# Nanobody mutations at the surface of the amidase AmpD

The nanobody covered a surface of 1,6-anhydro-N-acetylmuramyl-L-alanine amidase AmpD formed by loops and short helical segments. One part held small hydrophobic side chains and a glutamate, while another was rich in arginine. Every structure and effect described here was computed, and none rests on a binding measurement.

Target sequence: MTTPNINNGWLPQAQHRESPHADERPDANDISVLVVHGISLPAGEFGGPYIDDLFMGTLDTSAHPDFAVLEGLRVSAHCLIRRDGELIQYVPFHRRAWHAGRSHYCGRRRCNDFTIGIELEGTDHQPYTNEQYQRLAEVARQLIEYYPGLTRRRIVGHEHIAPVRKTDPGPAFDWQRFHQLLSKKV

Starting nanobody sequence: EVQLVESGGGVVQPGGSLRLSCAASGSIIGVNLLAWYRQAPGKQRELVALISSSGKIYSADSVKGRFTISRVNAKDTVYLQMNSLRPEDTALYYCYMSTQDGGDYDEYWGQGTLVTVSS

Here is the predicted structure of the unmutated complex.
């Protein structure tokens, strides 16, 4: 009767690819919000190397016309969940990933400081996959169990902490489905 | 909060030139990205040209060879030199700046300056 434990901020079931786009949280005991993102790179395309390259700081911005705006951008999420449910972790949860940008949550600014960012490979208008919902729910349940400040009511989209500026995960993400899966035991 | 104010738009004949200016209320030294975007009526906003923090310059294929982005740090000003203007260049032109200090990323947009190329 054991569940996988978070090991020094890392998920044991994830592929680990430690990103240079990370630093120390102001308060490593204040991990209290999960932010769900959507990403495709190039826009609308799945399965390529470019999301990993972006988070690892190795993206060749000449590889596609859409990448020019990414020149010099230093961003990361804690985790990426690909279309088939593959889970990659780039930043241990006790460290700050650079995923939120200019953001606010319940009167607090600088959401990177106290949040975990998980990217789902997808778009605002295409359904996310069953494998993605199941993986996200699995990870979210582990986080809620491990981090006392994080609850089911403190899971939001990037669009909610950066309204107008960001739209992800967008209307294609079924929050009701996710919360139903989150309620099931592991 | 940094403000960006564009100027230099107007009405010009095809083949003409304009120079757009974008004055920033704060220093543009060390910013992540400086750019010009445009939005024609009924179309999505599109990138026109940018300068990265490393000084790398990109121009969209539709304007390459005709438009040149530049910056003057002492004036905290970004320019777009627009030559050989065409009717399809008619749009509202926006200045854009992003800043990044570790995980602290911010974006700033101007209100735009209208360029009309009369056919």
């Amino acid at each position: 009767m054991t569940t996988p434990n978070i090991n020094n901020g890392w998920l044991p079931q994830a592929q680990h690819r430690e990103s240079p786009h990370a630093d120390e949280r102001p308060d490593a005991n204040d991990i209290s919000v999960l932010v769900v993102h959507g990403i495709s790179l190039p826009a609308g395309e799945f399965g390529g190397p470019y999301i990993d390259d972006l988070f690892m700081g190795t993206l060749d911005t000449s590889a596609h016309p859409d990448f020019a705006v990414l020149e010099g951008l230093r961003v990361s999420a804690h985790c990426l969940i690909r279309r088939d449910g593959e889970l990659i972790q780039y930043v241990p949860f006790h460290r700050r990933a650079w995923h939120a940008g200019r953001s606010h949550y319940c009167g607090r600014r600088r959401c990177n400081d106290f949040t975990i960012g998980i990217e789902l490979e997808g778009t605002d208008h295409q359904p996310y996959t069953n494998e993605q919902y199941q993986r996200l729910a699995e990870v979210a349940r582990q986080l809620i169990e491990y981090y006392p400040g994080l609850t089911r009511r403190r899971i939001v989209g990037h669009e909610h902490i950066a309204p107008v500026r960001k739209t992800d995960p967008g209307p294609a993400f079924d929050w009701q489905r996710f919360h139903q899966l989150l309620s099931k035991k592991v | 909060e940094v403000q960006l104010v564009e100027s230099g738009g107007g009405v010009v004949q095809p083949g003409g030139s304009l120079r757009l200016s974008c004055a920033a209320s704060g220093s543009i030294i060390g910013v992540n990205l400086l750019a010009w975007y445009r939005q024609a009526p009924g179309k999505q906003r599109e990138l026109v040209a940018l300068i990265s923090s490393s000084g790398k310059i990109y121009s969209a294929d539709s304007v390459k060879g005709r438009f040149t982005i530049s910056r003057v740090n002492a004036k905290d000003t970004v320019y777009l030199q627009m030559n050989s203007l065409r009717p399809e260049d008619t749009a509202l032109y926006y200045c854009y700046m992003s800043t990044q200090d570790g995980g602290d990323y911010d974006e700033y947009w101007g209100q735009g300056t209208l360029v009309t190329v009369s056919s």

Residues were numbered sequentially along each chain, without an antibody numbering scheme. All mutations were in the nanobody, and AmpD residues are marked as belonging to the target. Each mutant was built on and compared with the parent sequence, meaning the best design up to that point.

## G102W

In CDR3, G102 only grazed target W98. Replacing it with tryptophan was predicted to be neutral, and the parent sequence was kept. The backbone of W102 formed a hydrogen bond to target R96, while E107 lost its salt bridge to target R165. The large ring found no packing partner, which may explain why its bulk brought no gain.

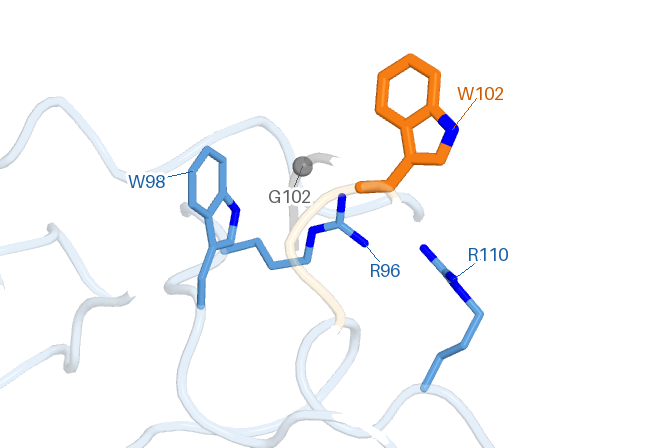
G102W near target R96, W98 and R110, with the old side chain in gray, the new one in orange and target residues in blue. Throughout, dashed lines are the polar contacts of just the one model drawn; the text follows the consensus of the predictions, so the two can differ.

## S52R+S54K+K56Q

These CDR2 residues surrounded target E71: S52 rested against it, S54 brushed it, and K56 both packed against it and formed a salt bridge. By the model, the mutant was less likely to bind, so it was set aside. R52 took over the salt bridge and hydrogen-bonded to the backbone of target A68 and E71, but K54 and Q56 made no lasting contact. Concentrating the interaction on one long, flexible side chain may have been a poor exchange.

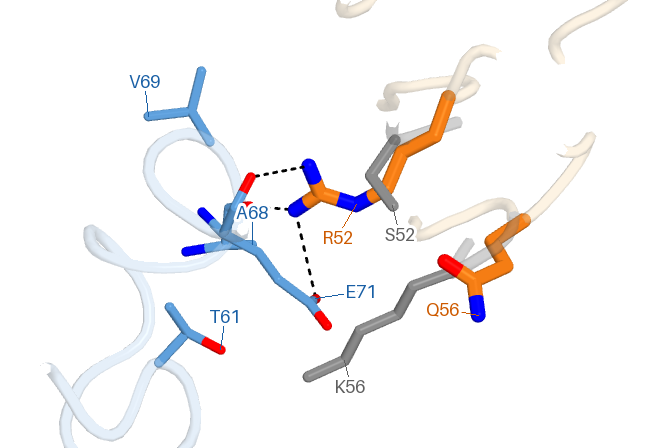
S52R and K56Q with target T61, A68, V69 and E71.

## L50F+D106W

L50 in CDR2 lay against target A68 and V69, and D106 in CDR3 against target R102. The pair of aromatic substitutions was predicted to be deleterious and was discarded. F50 contacted target A68 and E71 but left V69, as did L33. W106 hardly reached target R102, and the bridge from E107 to target R165 disappeared. The phenyl ring may have fitted the small hydrophobic patch poorly, although the loss of an acid beside arginine could also have contributed.

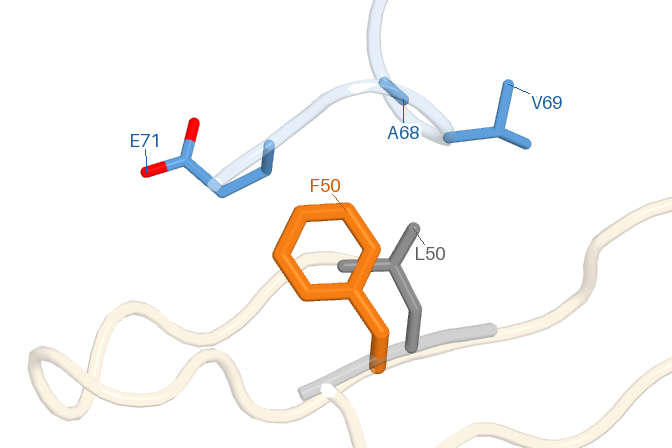
L50F beside target A68, V69 and E71.

## Y105M+D106E+E107Q

In CDR3, Y105 leaned on target L73 and shared a backbone hydrogen bond with target R102. D106 touched that same arginine, and E107 paired with target R165. Changing all three made the nanobody less likely to bind in the model, and the parent sequence stayed. M105 kept the backbone bond but lost target L73, Q107 had little contact with target R165, and L50 slipped off target V69. A new salt bridge from E106 to target R102 apparently did not offset these losses.

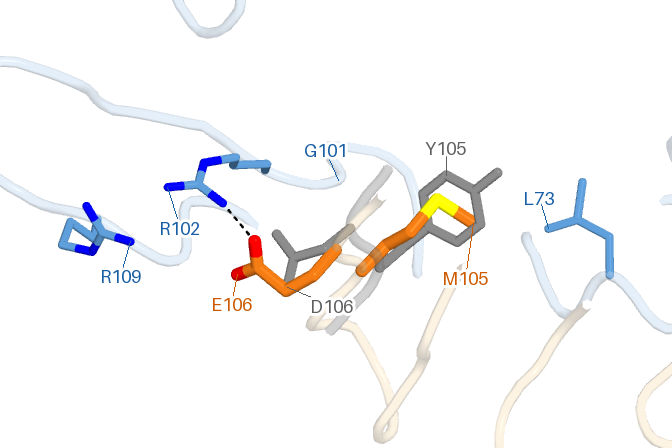
Y105M and D106E with target L73, G101, R102 and R109.

## L33P

L33 in CDR1 made a hydrophobic contact with target V69. Proline here was predicted to be strongly deleterious and was rejected. P33 had no stable contact with the target, and D104 lost its bridge to target R96, although S52 and S54 gained hydrogen bonds to target E71. Proline is shorter than leucine and lacks a backbone NH, so it probably removed useful packing and may also have disturbed the end of CDR1.

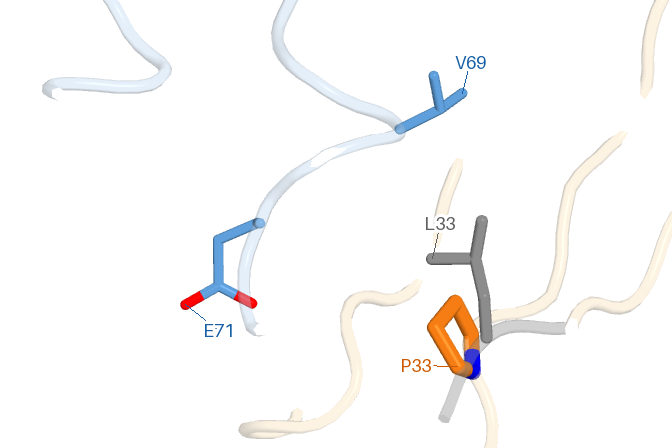
L33P near target V69 and E71.

## S52Y+S54A+G103K

S52 sat against target E71 and S54 just reached it, while the backbone of G103 in CDR3 hydrogen-bonded to target N112. The model rated this mutant less likely to bind, and it was dropped. Y52 hydrogen-bonded to target E71 and the backbone of target A68, whereas A54 was out of contact. K103 lay against target D23 and W98 without the bond to N112, and D104 lost target R96. In the framework, Y96 replaced L47 against target V69. A positive charge near the target's arginines was a plausible cost, but it was not tested alone.

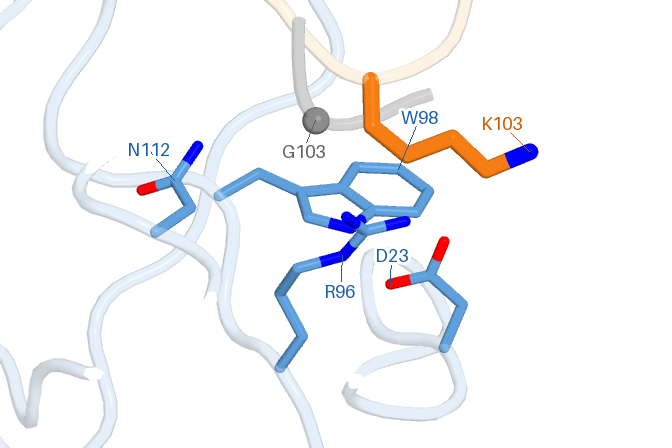
G103K among target D23, R96, W98 and N112.

## Y58G+G102P+G103R

Y58 in CDR2 covered target A68, G102 skimmed target W98, and G103 held the backbone bond to target N112. Together the mutations were predicted to be deleterious, leaving the parent sequence unchanged. Neither G58 nor P102 engaged the target. R103 lay against target D23 and R96, but the bond to N112 and the bridge from D104 to target R96 were gone. Like lysine, arginine may have been electrostatically unsuitable here, though removing the Y58 ring could equally explain the result.

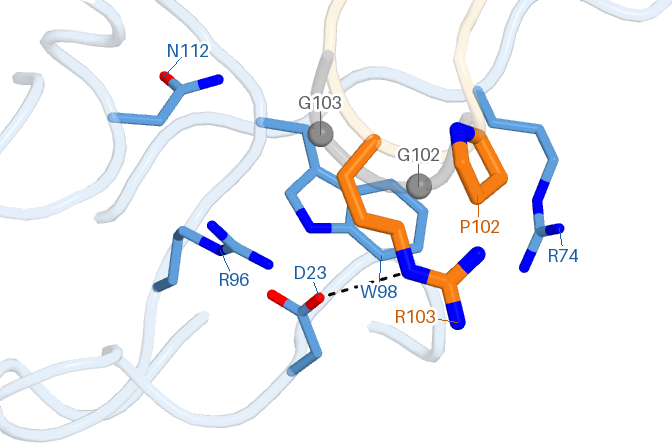
G103R and G102P with target D23, R74, R96, W98 and N112.

## Y105H

Y105 contacted target L73 and bonded backbone to backbone with target R102. With histidine in its place, the nanobody was about as likely to bind, by the model, and the mutation was not adopted. H105 stayed against target L73, but the backbone bond was lost, as was the bridge from D104 to target R96. This suggested that neither those interactions nor the tyrosine itself was indispensable.

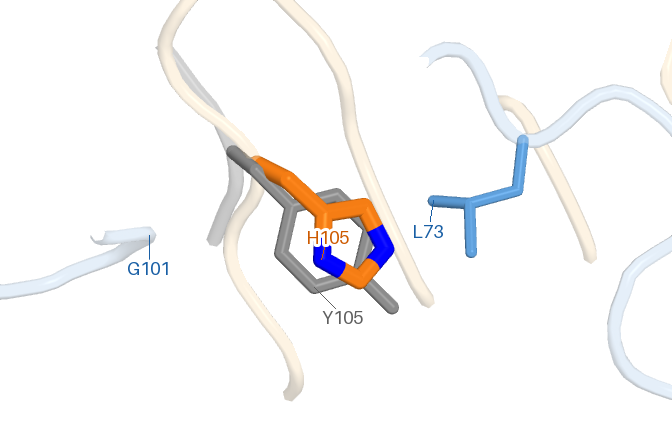
Y105H beside target L73 and G101.

## N32R

N32 in CDR1 made only glancing contact with target E71, G72 and L73. Arginine was predicted to be beneficial, and this mutant became the parent sequence. R32 hydrogen-bonded to the backbone of target V69 and E71 and lay along target G72 and L73. Its length probably let the guanidinium group reach backbone carbonyls that asparagine could not. No salt bridge to target E71 was involved.

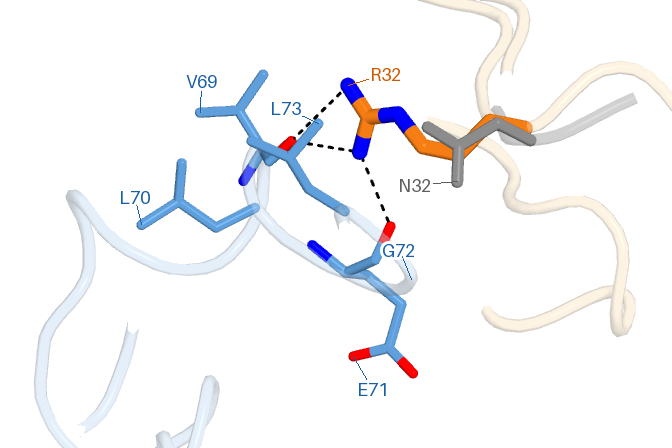
N32R against target V69, L70, E71, G72 and L73.

## Y58M+G103M+D106Y

In the new parent sequence, Y58 touched target A68, G103 bonded to target N112, and D106 formed a salt bridge with target R102. The combination was predicted to be neutral and was not carried forward. M58 kept target A68, and M103 spread across target R96, W98, R110 and N112. Y106 only brushed target R110. E1 and Y105 lost their polar links to target R102, and K56 lost its bridge to target E71, which S52 and S54 now hydrogen-bonded. The added packing may have balanced these losses.

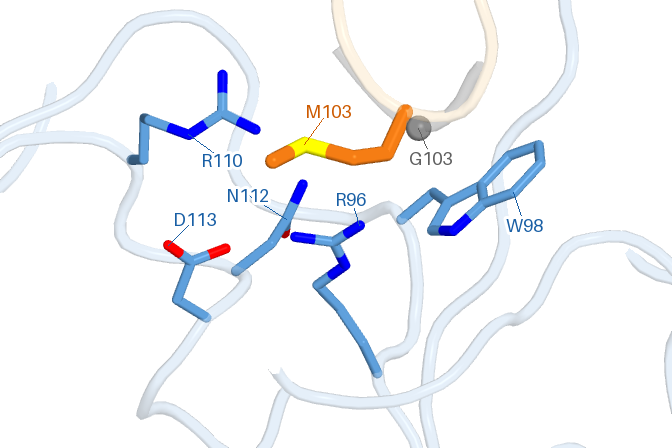
G103M among target R96, W98, R110, N112 and D113.

## Q100A+D106E+E107Y

Q100 in CDR3 lay against target R74 and hydrogen-bonded to its backbone. D106 was salt-bridged to target R102, and E107 to target R165, with an additional backbone bond to R102. This mutant was less likely to bind, according to the model, and the parent sequence was retained. A100 lost contact, while E106 and Y107 still touched their arginines but formed no salt bridges. Fewer polar interactions along CDR3 were the likely cause, though no single mutation could be blamed.

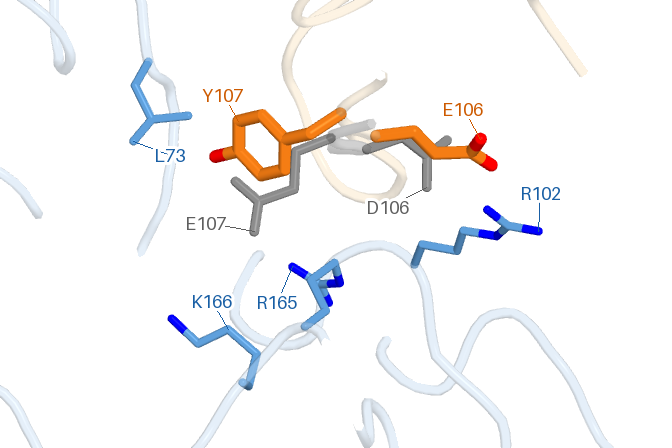
E107Y and D106E with target L73, R102, R165 and K166.

## G103P+E107D

G103 offered only its backbone bond to target N112, while E107 engaged target R165 and R102. The model found the double mutant more likely to bind, making it the next parent sequence. P103 preserved the bond to target N112 and added packing against target R96 and W98. D107 kept the contacts of glutamate, although E1 lost its bridge to target R102. Proline may have stiffened the loop while supplying an uncharged surface, but its effect was not separated from that of E107D.

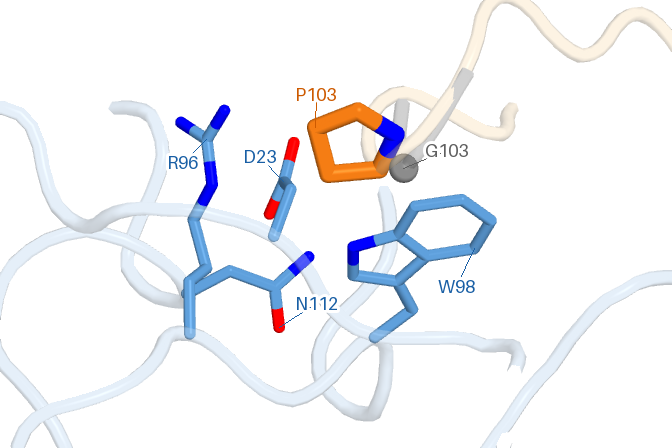
G103P with target D23, R96, W98 and N112.

## I28T+L34M

Neither I28 nor L34, both in CDR1, had a persistent contact with the target. Mutating them was predicted to be deleterious, so the pair was discarded. T28 and M34 also stayed out of contact, but R32 lost its hydrogen bonds to the target backbone and its hold on target G72. Q100 and Y105 moved onto target L73. The effect was probably indirect, through the positioning of CDR1.

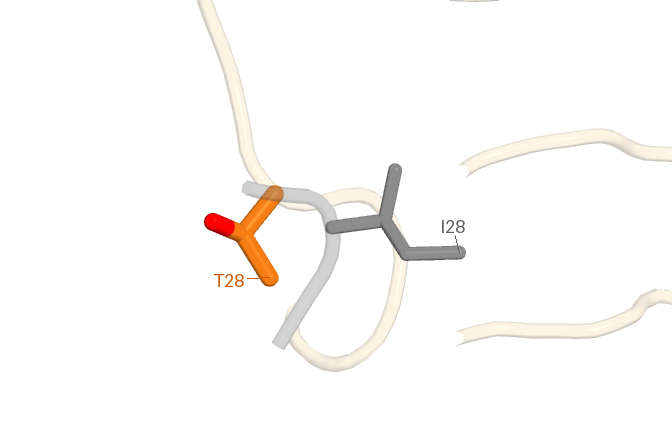
Close-up of I28T, with no target residue near enough to be drawn.

## I28T+I29V+Y105E

I28 and I29 in CDR1 lay clear of the target. In this parent sequence, Y105 rested against target V75, H99, A100 and G101 and hydrogen-bonded to the backbone of target H99 and R102. The triple mutation was predicted to be beneficial and was taken as the parent sequence. T28 and V29 made no contact, while E105 touched target L73 and kept the backbone bond to target R102. The contacts did not explain the gain, although an extra negative charge may have suited the arginine-rich surface. I28T was evidently tolerated here, which cast suspicion on L34M in the preceding mutant.

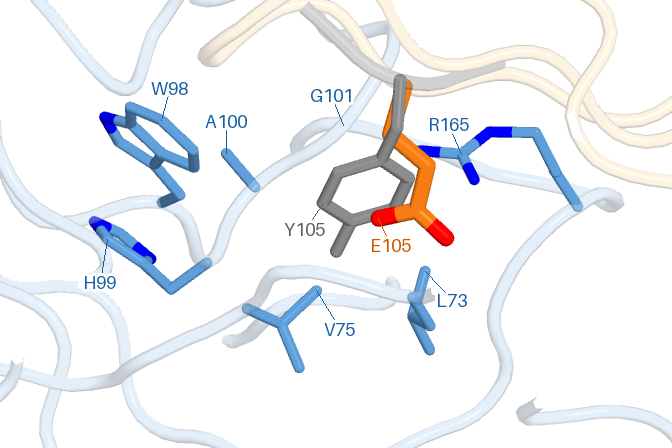
Y105E with target L73, V75, W98, H99, A100, G101 and R165.

## R32H

R32 hydrogen-bonded to the backbone of target V69 and E71 and lay along target G72 and L73. By the model, histidine left the nanobody far less likely to bind, and arginine was retained. H32 made no lasting contact. Q100 abandoned target R74 for target V69, G72 and L73, and P103 came away from target R96. Histidine, like asparagine, was probably too short to bridge the gap, and the shift of Q100 did not compensate.

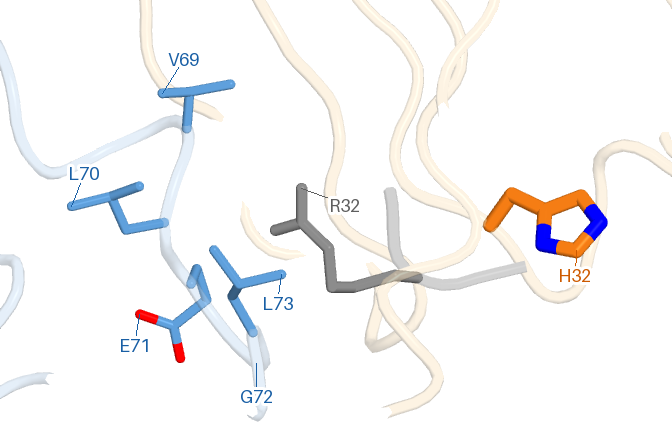
R32H near target V69, L70, E71, G72 and L73.

## Final design

The best design carried I28T+I29V+N32R+G103P+Y105E+E107D. It was much more likely to bind than the starting nanobody, by the model, and its interface was predicted with confidence.

Final nanobody sequence: EVQLVESGGGVVQPGGSLRLSCAASGSTVGVRLLAWYRQAPGKQRELVALISSSGKIYSADSVKGRFTISRVNAKDTVYLQMNSLRPEDTALYYCYMSTQDGPDEDDYWGQGTLVTVSS

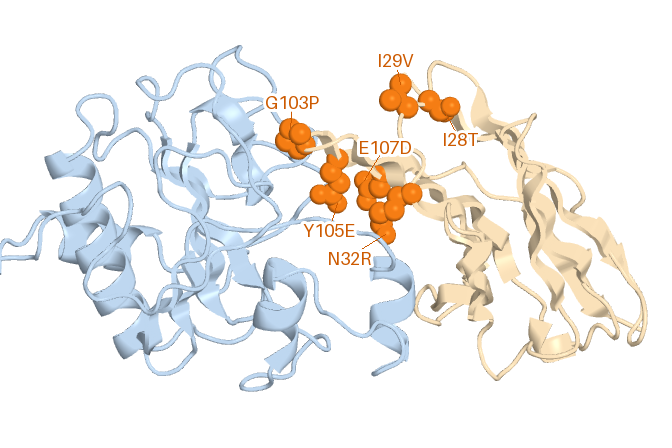
The final complex, with the target in pale blue, the nanobody in pale orange and side chains that differ from the start as orange spheres.

## What the predictions favored

The clearest preferences, each supported by single mutations, lay in CDR1. Position 32 favored arginine, a long hydrogen-bond donor that reached the backbone of target V69 and E71. Position 33 favored leucine over proline against target V69. Nearby, the final design kept L50 and Y58 on the hydrophobic patch at target A68 and V69, and S52 and K56 at target E71.

In CDR3, the predictions favored Q100 at the backbone of target R74, a compact, uncharged P103 against target R96 and W98, and an acidic run from 104 to 107. In the final model, D104 and D106 formed salt bridges with target R110 and R102, respectively, while E105 touched target L73 and D107 touched target R165. These preferences were less certain because they came mostly from combined mutations.

The substitutions most clearly to avoid were histidine at 32 and proline at 33. On weaker evidence, the predictions also disfavored positive charge at 103, bulky replacements at 50 and 52, removal of the side-chain contacts at 58 and 100, loss of the acid at 107, and methionine at 34.